# Designing a binder for FabG, one question at a time

The target is FabG, the bacterial 3-oxoacyl-[acyl-carrier-protein] reductase, an enzyme of fatty acid synthesis. The binder is a small protein of 94 residues. Structures and binding effects here are all computed estimates, and only experiments could confirm them.

Target sequence: MEKQLDGYVAIVTGSTKGIGKAIAKDFAMKGADVVVIGTNKERAEKVVKELEQLGSKSFYKILDVSDFDAVHQAMDKVLQKMGKIDILVNNAGITKDNLLMKMSE

Starting design: EEEERLRLRARLGSERIRIGGRERPVPFYIRLEEGSRIQVVRLFEFSDDEESRRRFLVFAEVAYESIRRVLEEAGAEEALRELDRAWEEFLRNQ

Predicted starting complex, target first:
Amino acid sequence: MEKQLDGYVAIVTGSTKGIGKAIAKDFAMKGADVVVIGTNKERAEKVVKELEQLGSKSFYKILDVSDFDAVHQAMDKVLQKMGKIDILVNNAGITKDNLLMKMSE
Amino acid sequence: EEEERLRLRARLGSERIRIGGRERPVPFYIRLEEGSRIQVVRLFEFSDDEESRRRFLVFAEVAYESIRRVLEEAGAEEALRELDRAWEEFLRNQ
């Protein structure tokens, strides 16, 4: 057993660039199957191919993750295709007023 | 000037947030700040068995190391210290 995350499915939002992409690639290097979430199709396709080269069963969804409701919709589609979801990484870039921290909600 | 020295900052991962009208702790939470921009990395598990908890900790460690590597490459020394402090606190709460 060489891969610590073999058999697990992770969703990583904001994963077409930056920190989210780094996390997605590292998960895949450890054996996870990773779903890429982003807003740019070309970058998402490129990241998925990189993850597939690392051995990950990956695909992407194009979503604006500033909306938590969209994340829930993506989870349903992931369940249909992958059969399970073990981890969600919600990686979002925001201003202080507009955040996943939802201090006002 | 001071805004040129603005760098990524990491904060402790034990803050609480309100989701769907309920206040709850985030199991793994890293907040990175650069000026008025905030990037938040939250990890959520979906299984409640012991094996899934162990795998969650592996996921959390990998995410922490990914962020750490990005901060090292950026030379963000203060953020690195804050990130490591947050990680140590996360581990203590496990």

The starting design sits on the target in two main pieces. One is a strand, residues 38 to 44, which pairs backbone to backbone with the target's strand around Leu88 to Ile94. Just past it, Phe46 sits in a loop against the target's Met75 and Ile85 to Leu88. The other piece is a long helix. Its Phe59 reaches a greasy patch made by the target's Leu5, Tyr8, Ala10, Phe27 and Ile87, while Ser66 and Arg69 both bond to the target's Asp26.

Each mutant below is compared with the working design, meaning the best one so far.

## The pairing strand and its neighbours

Q: Leu32 lies on a strand beside the pairing strand and only just comes near the target's Ile19. How does Leu32Arg affect this binder compared with the working design?

A: It probably underperforms the working design by a wide margin, so Leu32 stays. Arg32 finds no lasting partner on the target, the pose shifts, and the binder's Phe46 loses the target's Ile87 and Leu88. Direct contacts at position 32 explain little; perhaps a charge is simply unwelcome where a greasy side chain sat.

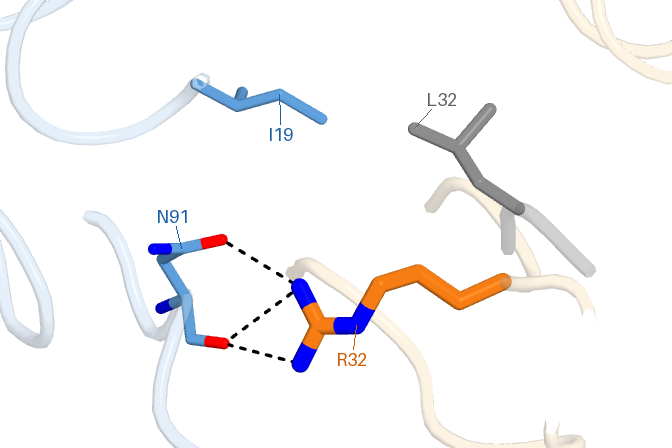
Leu32Arg with the target's Ile19 and Asn91: the old side chain is gray, the new one orange and the target's residues blue. Each close-up shows one of several predicted models, with close polar atoms joined by dashes; the text follows the consensus of the predictions, so the two can differ.

Q: Arg31 touches nothing on the target, while Val41, on the pairing strand, rests against the target's Asn91. Arg31Glu + Val41Gln: keep or toss, binding-wise?

A: Toss; predicted binding worsens greatly. Neither new side chain holds a target contact. The pose shifts, Arg42 loses its backbone bond with the target's Asn90, and Phe44 leaves Leu88. Losing Val41's greasy contact may contribute, but the two edits can't be separated.

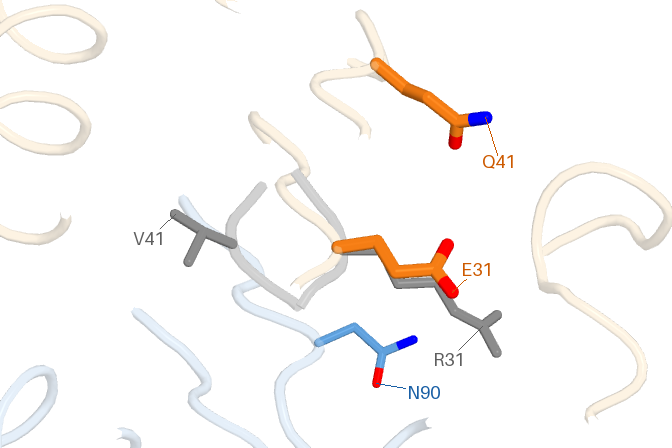
Arg31Glu + Val41Gln, with the old binder laid onto the new pose and the target's Asn90 drawn.

Q: Arg37 is only marginally near the target's Ile94. On the helix, Ser66 nestles against the target's Ala22 and Ile23 and hydrogen-bonds to Asp26. Does the Arg37Tyr + Ser66Val mutant lose or gain affinity relative to the working design?

A: It is predicted to lose affinity, and heavily. Tyr37 gains a hydrogen bond to the target's Asn90, and Val66 rests against Ile23, Asp26 and Phe27. But the strand now pairs differently: Gln39, not Arg42, makes the backbone bond with Asn90. Valine also cannot replace serine's hydrogen bond to Asp26, a likely cost, though the edits came as a pair.

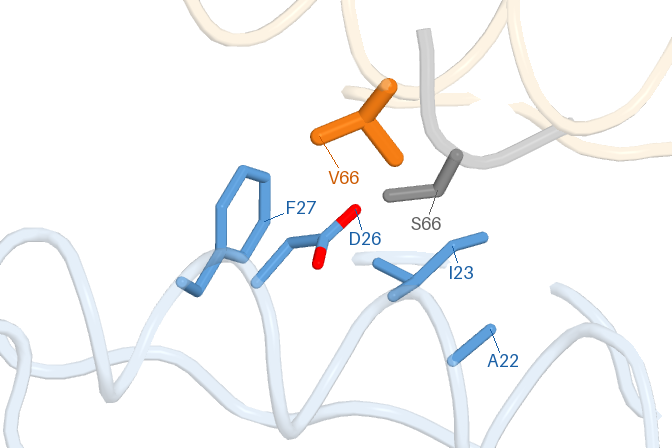
Ser66Val beside the target's Ala22, Ile23, Asp26 and Phe27.

## The helix face

Q: Val58 rests on the target's Gln4 and Leu5, and its neighbour Phe59 fills the greasy patch. Can I order Val58Trp + Phe59Glu without worrying about losing binding?

A: No, binding likely drops sharply. The model doesn't settle on a way for this mutant to bind, so there are no new contacts to trust. A plausible reason is the negative charge that Glu59 would bring to a greasy patch, but the much larger Trp58 may matter too.

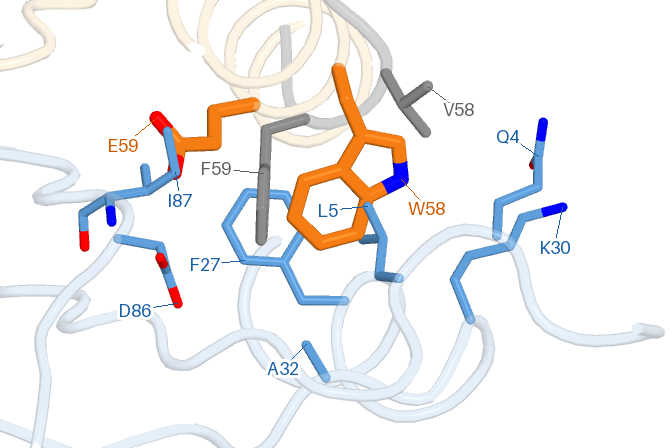
Val58Trp + Phe59Glu laid onto the earlier design's pose, near the target's Leu5, Phe27 and Ile87.

Q: Ser66 is edited alone this time, from the same starting contacts with the target's Ala22, Ile23 and Asp26. Compare the Ser66Thr mutant with the working design: which binds the target more tightly?

A: The working design does, by a large predicted margin. Threonine keeps the hydroxyl and adds only a methyl group, yet the binding pose becomes uncertain. The likeliest reading is that space is tight here, which would also fit the poor result with valine.

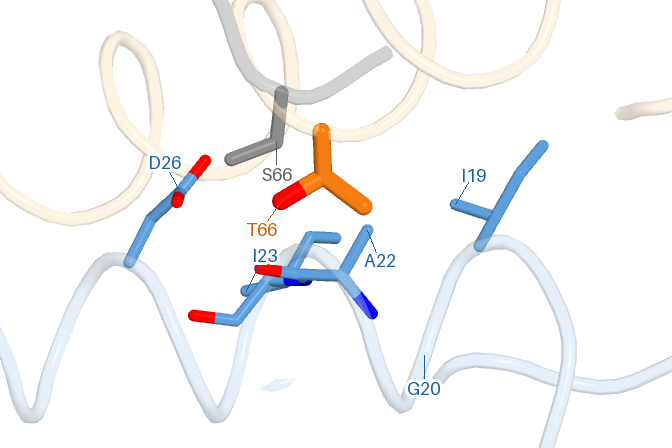
Ser66Thr laid onto the earlier design's pose, with the target's Ala22, Ile23 and Asp26.

Q: One turn along the helix, Arg69 forms a salt bridge with the target's Asp26. If Arg69Asn were made, would binding to the target suffer?

A: Yes, binding is expected to suffer badly. Asparagine is polar but uncharged, so it cannot keep the salt bridge, and that is the probable reason. No reliable pose emerges to show what Asn69 does instead.

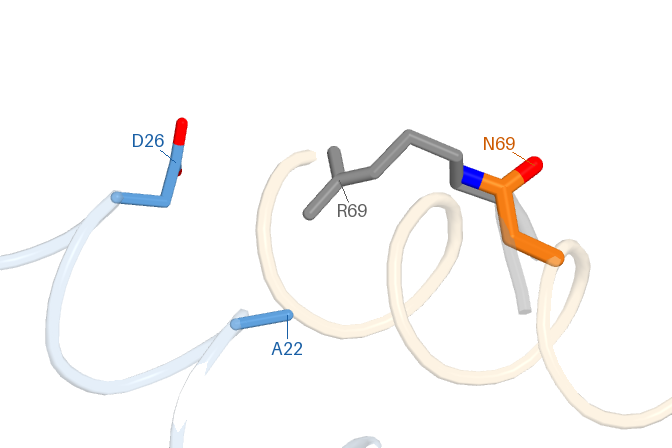
Arg69Asn with the target's Ala22 and Asp26.

## The strand's ends and the loop beyond

Q: Ile38 bonds through its backbone to the target's Ile94. Phe44 does the same with Leu88 and also lays its ring against it. How does Ile38Glu + Phe44Ile affect this binder compared with the working design?

A: It probably outperforms the working design, and both edits are carried forward. Both backbone bonds survive, and Ile44 still rests on the target's Leu88. On the helix, Ile67 now meets the target's Ile23. The smaller Ile44 seems to be enough for Leu88, but the contacts don't show which edit helps.

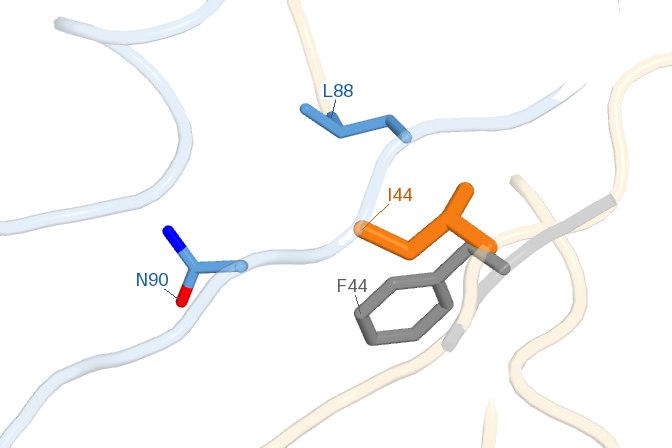
Phe44Ile with the target's Leu88 and Asn90.

Q: Arg24 is at the fringe, just near the target's Met75. Phe46 sits against Met75, Ile85 and Leu88. Arg24Tyr + Phe46Leu: keep or toss, binding-wise?

A: Keep; predicted binding improves, and both edits join the working design. Tyr24 remains at the fringe. Leu46 gives up Met75 but meets the target's Ile85, Ile87 and Leu88, and Arg42's side chain gains a hydrogen bond to Asn90. A smaller greasy residue may fit this spot better than a ring, though the pair hides each edit's share.

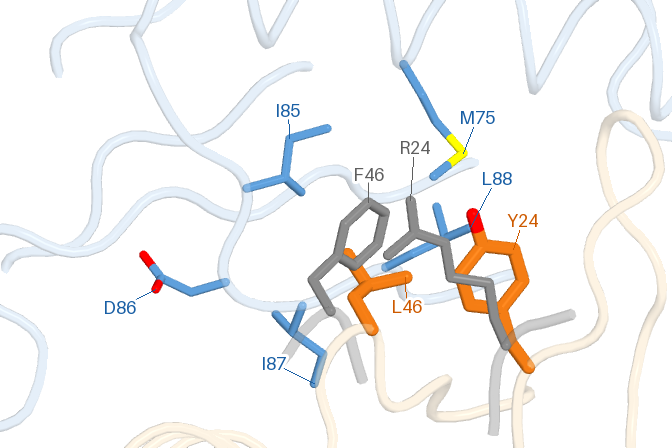
Arg24Tyr + Phe46Leu with the target's Met75, Ile85, Ile87 and Leu88.

Q: The same two positions change again: Tyr24, near the target's Met75, and Leu46, set against Ile85, Ile87 and Leu88. Does the Tyr24Val + Leu46Lys mutant lose or gain affinity relative to the working design?

A: It is predicted to lose a great deal of affinity, so Tyr24 and Leu46 stay. Val24 reaches nothing, and Lys46 merely skirts the target's Lys84, Ile85 and Asp86. The pose shifts, and Arg42's side chain loses Asn90. A charged lysine probably suits this greasy spot poorly, though the loss of Tyr24 may also count.

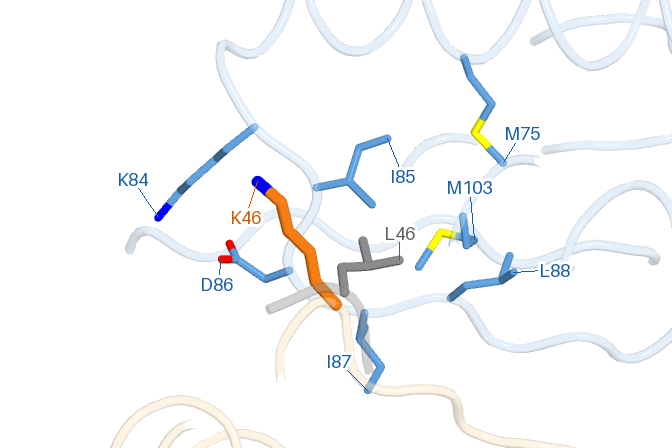
Leu46Lys with the target's Lys84, Ile85, Asp86, Ile87 and Leu88.

## A distant loop and the middle of the strand

Q: Glu15 sits in a loop with no steady contact to the target. Can I order Glu15Ala without worrying about losing binding?

A: Yes, binding should hold steady. Ala15 doesn't touch the target either, so there is probably little to gain or lose. With no predicted benefit, the edit isn't carried forward.

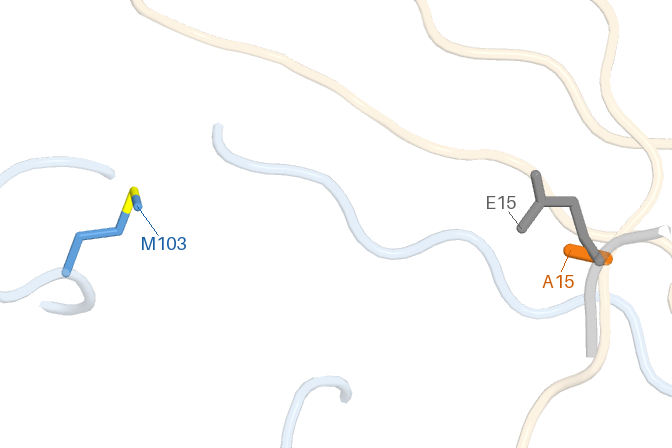
Glu15Ala, with the target's Met103 as the nearby landmark.

Q: Arg16 makes no target contact, while Leu43, in the pairing strand, rests against the target's Val89. Compare the Arg16Lys + Leu43Tyr mutant with the working design: which binds the target more tightly?

A: The working design does, by a wide predicted margin. Tyr43 loses Val89 and is only loosely near Leu88. New contacts from Arg37 to the target's Thr95 and from Ile67 to Ile19 don't rescue it. Tyrosine may be too large for leucine's place, but Arg16Lys came along with it.

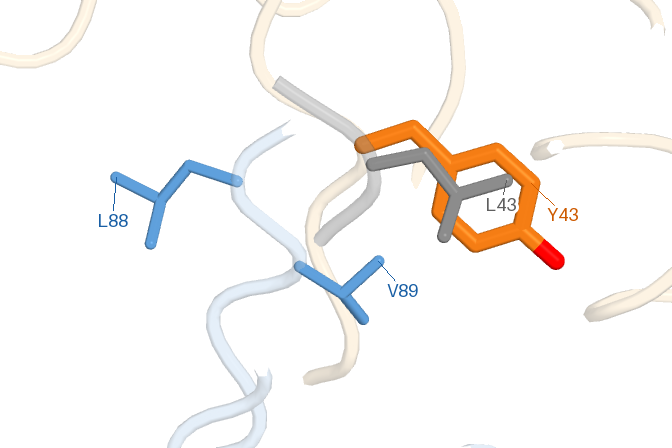
Leu43Tyr with the target's Leu88 and Val89.

## Back along the helix

Q: Ile67 now rests against the target's Ile23. If Ile67Met were made, would binding to the target suffer?

A: No, binding is predicted to improve, and Met67 is carried forward. It keeps the contact with Ile23. Next door, Ser66's side chain gains hydrogen bonds to the backbone of the target's Ala22 and Ile23. The credit belongs to this single edit, perhaps because methionine's slimmer, more flexible chain lets Ser66 settle better.

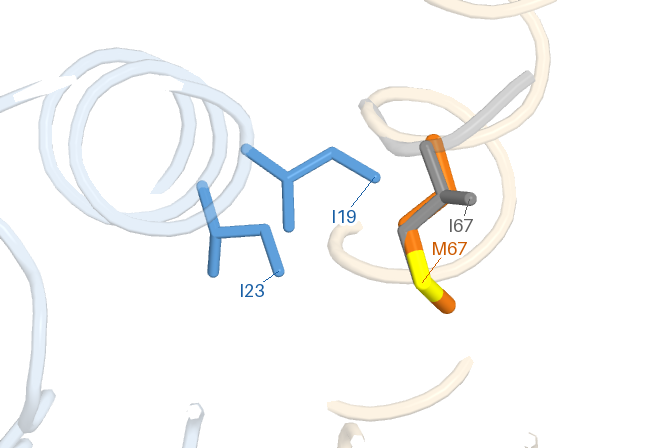
Ile67Met with the target's Ile19 and Ile23.

Q: Arg18 is only slightly near the target's Phe68, while Arg69 holds its salt bridge with Asp26. How does Arg18Leu + Arg69Asp affect this binder compared with the working design?

A: It probably underperforms the working design. Leu18 stays on the margin, but Asp69 puts a negative charge close to the target's Asp26, also negative. Repulsion in place of attraction is the likely reason, and it fits the loss seen when Arg69Asn was made alone.

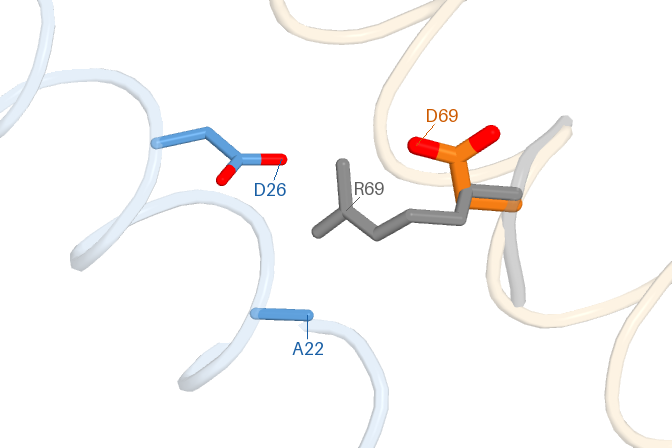
Arg69Asp with the target's Ala22 and Asp26.

Q: Gly20 is loosely near the target's Phe68 and His72. Phe59 reaches Leu5, Tyr8, Ala10, Phe27, Ala32, Asp86 and Ile87. Gly20Asp + Phe59Ile: keep or toss, binding-wise?

A: Toss; predicted binding worsens. Asp20 does gain a hydrogen bond to the target's His72. Ile59, however, loses Ala10, Ala32 and Asp86, probably because it is smaller than phenylalanine and fills less of the patch. The pairing leaves some doubt about Asp20's part.

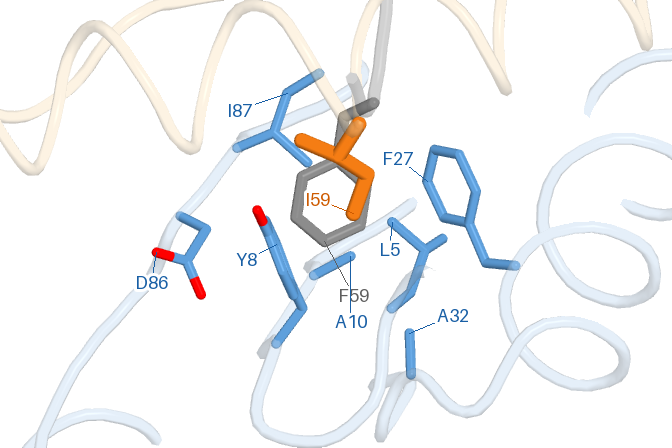
Phe59Ile with the target's Leu5, Tyr8, Ala10, Phe27, Ala32, Asp86 and Ile87.

## Strand, sheet and helix end

Q: Val40 bonds through its backbone to the target's Ala92. Arg42 bonds to Asn90 through both backbone and side chain. Does the Val40Ala + Arg42Ala mutant lose or gain affinity relative to the working design?

A: It is predicted to lose affinity. Ala42 keeps the backbone bond but has no side chain to reach Asn90. Ala40 is left only loosely near the target's strand, the pose shifts, and Ser66 loses its bonds to the backbone of Ala22 and Ile23. Trimming both side chains probably weakens the strand's hold, with the shares unknown.

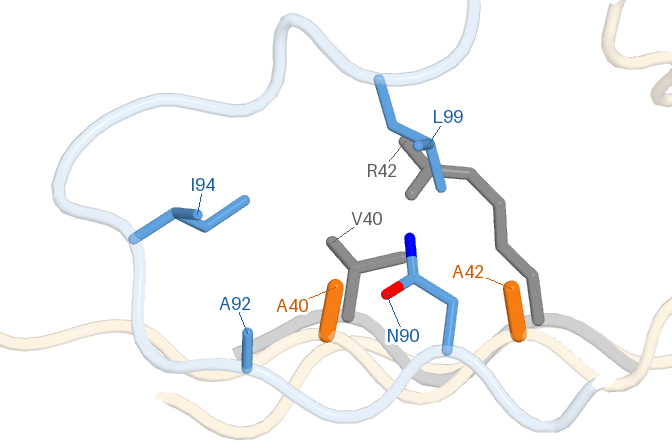
Val40Ala + Arg42Ala with the target's Asn90, Ala92 and Ile94.

Q: Ile19 rests on the target's His72, and Ala74, near the helix end, on Met103. Can I order Ile19Tyr + Ala74Tyr without worrying about losing binding?

A: No, binding likely drops. That is surprising, because Tyr19 meets the target's Phe68, Val71, Met75 and Leu88 and hydrogen-bonds to Asn90, while Tyr74 adds Leu100. Ser66 again loses its bonds to the backbone of Ala22 and Ile23, but the contacts don't fully explain the result.

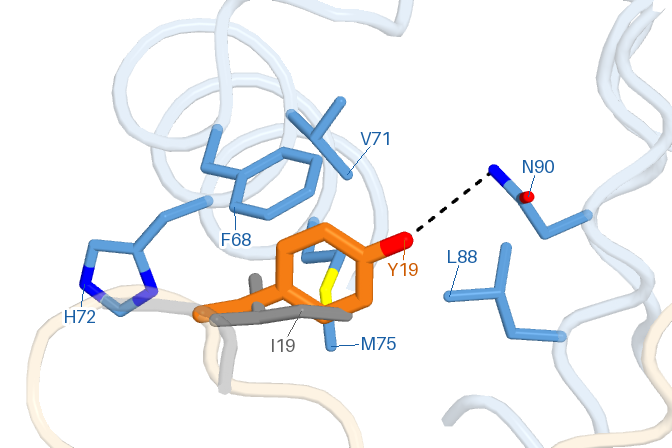
Ile19Tyr with the target's Phe68, Val71, Met75, Leu88 and Asn90.

Q: Glu38 bonds through its backbone to the target's Ile94 and rests against it, and Val58 touches Leu5. Compare the Glu38Pro + Val58Ala mutant with the working design: which binds the target more tightly?

A: The working design does, by a large predicted margin. The mutant takes up a different pose, in which neither Pro38 nor Ala58 keeps a steady target contact. Proline generally fits badly in a paired strand, a likely factor, though Val58Ala could add to the damage.

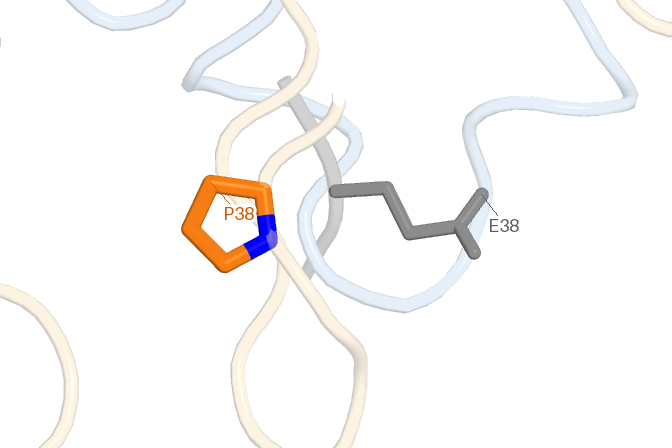
Glu38Pro, with the old binder laid onto the new pose and no target residue close enough to draw.

## The best design and what this target wants

The best design is therefore the starting one plus Arg24Tyr + Ile38Glu + Phe44Ile + Phe46Leu + Ile67Met. It is predicted to bind far better than the start.

Final design: EEEERLRLRARLGSERIRIGGREYPVPFYIRLEEGSREQVVRLIELSDDEESRRRFLVFAEVAYESMRRVLEEAGAEEALRELDRAWEEFLRNQ

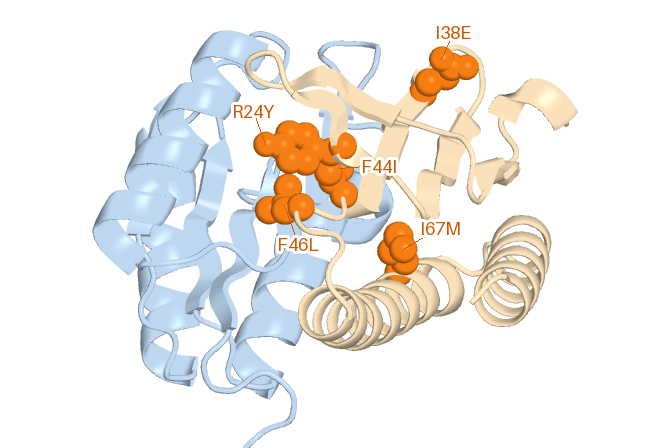
The whole final complex, with the target pale blue, the binder pale orange and the side chains that differ from the start as orange spheres.

The predictions favor a binder that pairs a strand with the target's Leu88 to Ile94 and lays a helix over the target's Ile19 to Lys30. In the strand, keep the backbone free to pair: glutamate is accepted at position 38, while the mutant with proline there fares badly. Leucine at 43 and isoleucine at 44 suit the greasy stretch. Val40 and Arg42 look worth keeping, though they were only trimmed together. At 46, favor a medium-sized greasy side chain such as leucine and be wary of lysine.

On the helix, position 59 wants a large aromatic ring; both the glutamate and isoleucine mutants lose, each with a second edit. Position 66 wants small, polar serine, since even threonine is predicted to cost a lot. Position 67 favors methionine. Position 69 needs a positive charge facing the target's Asp26, and neither a neutral nor a negative replacement does well.

Finally, don't judge an edit by its new contacts alone. The mutant with tyrosines at 19 and 74 gains several and still falls behind, and Leu32Arg is costly at a position that hardly meets the target.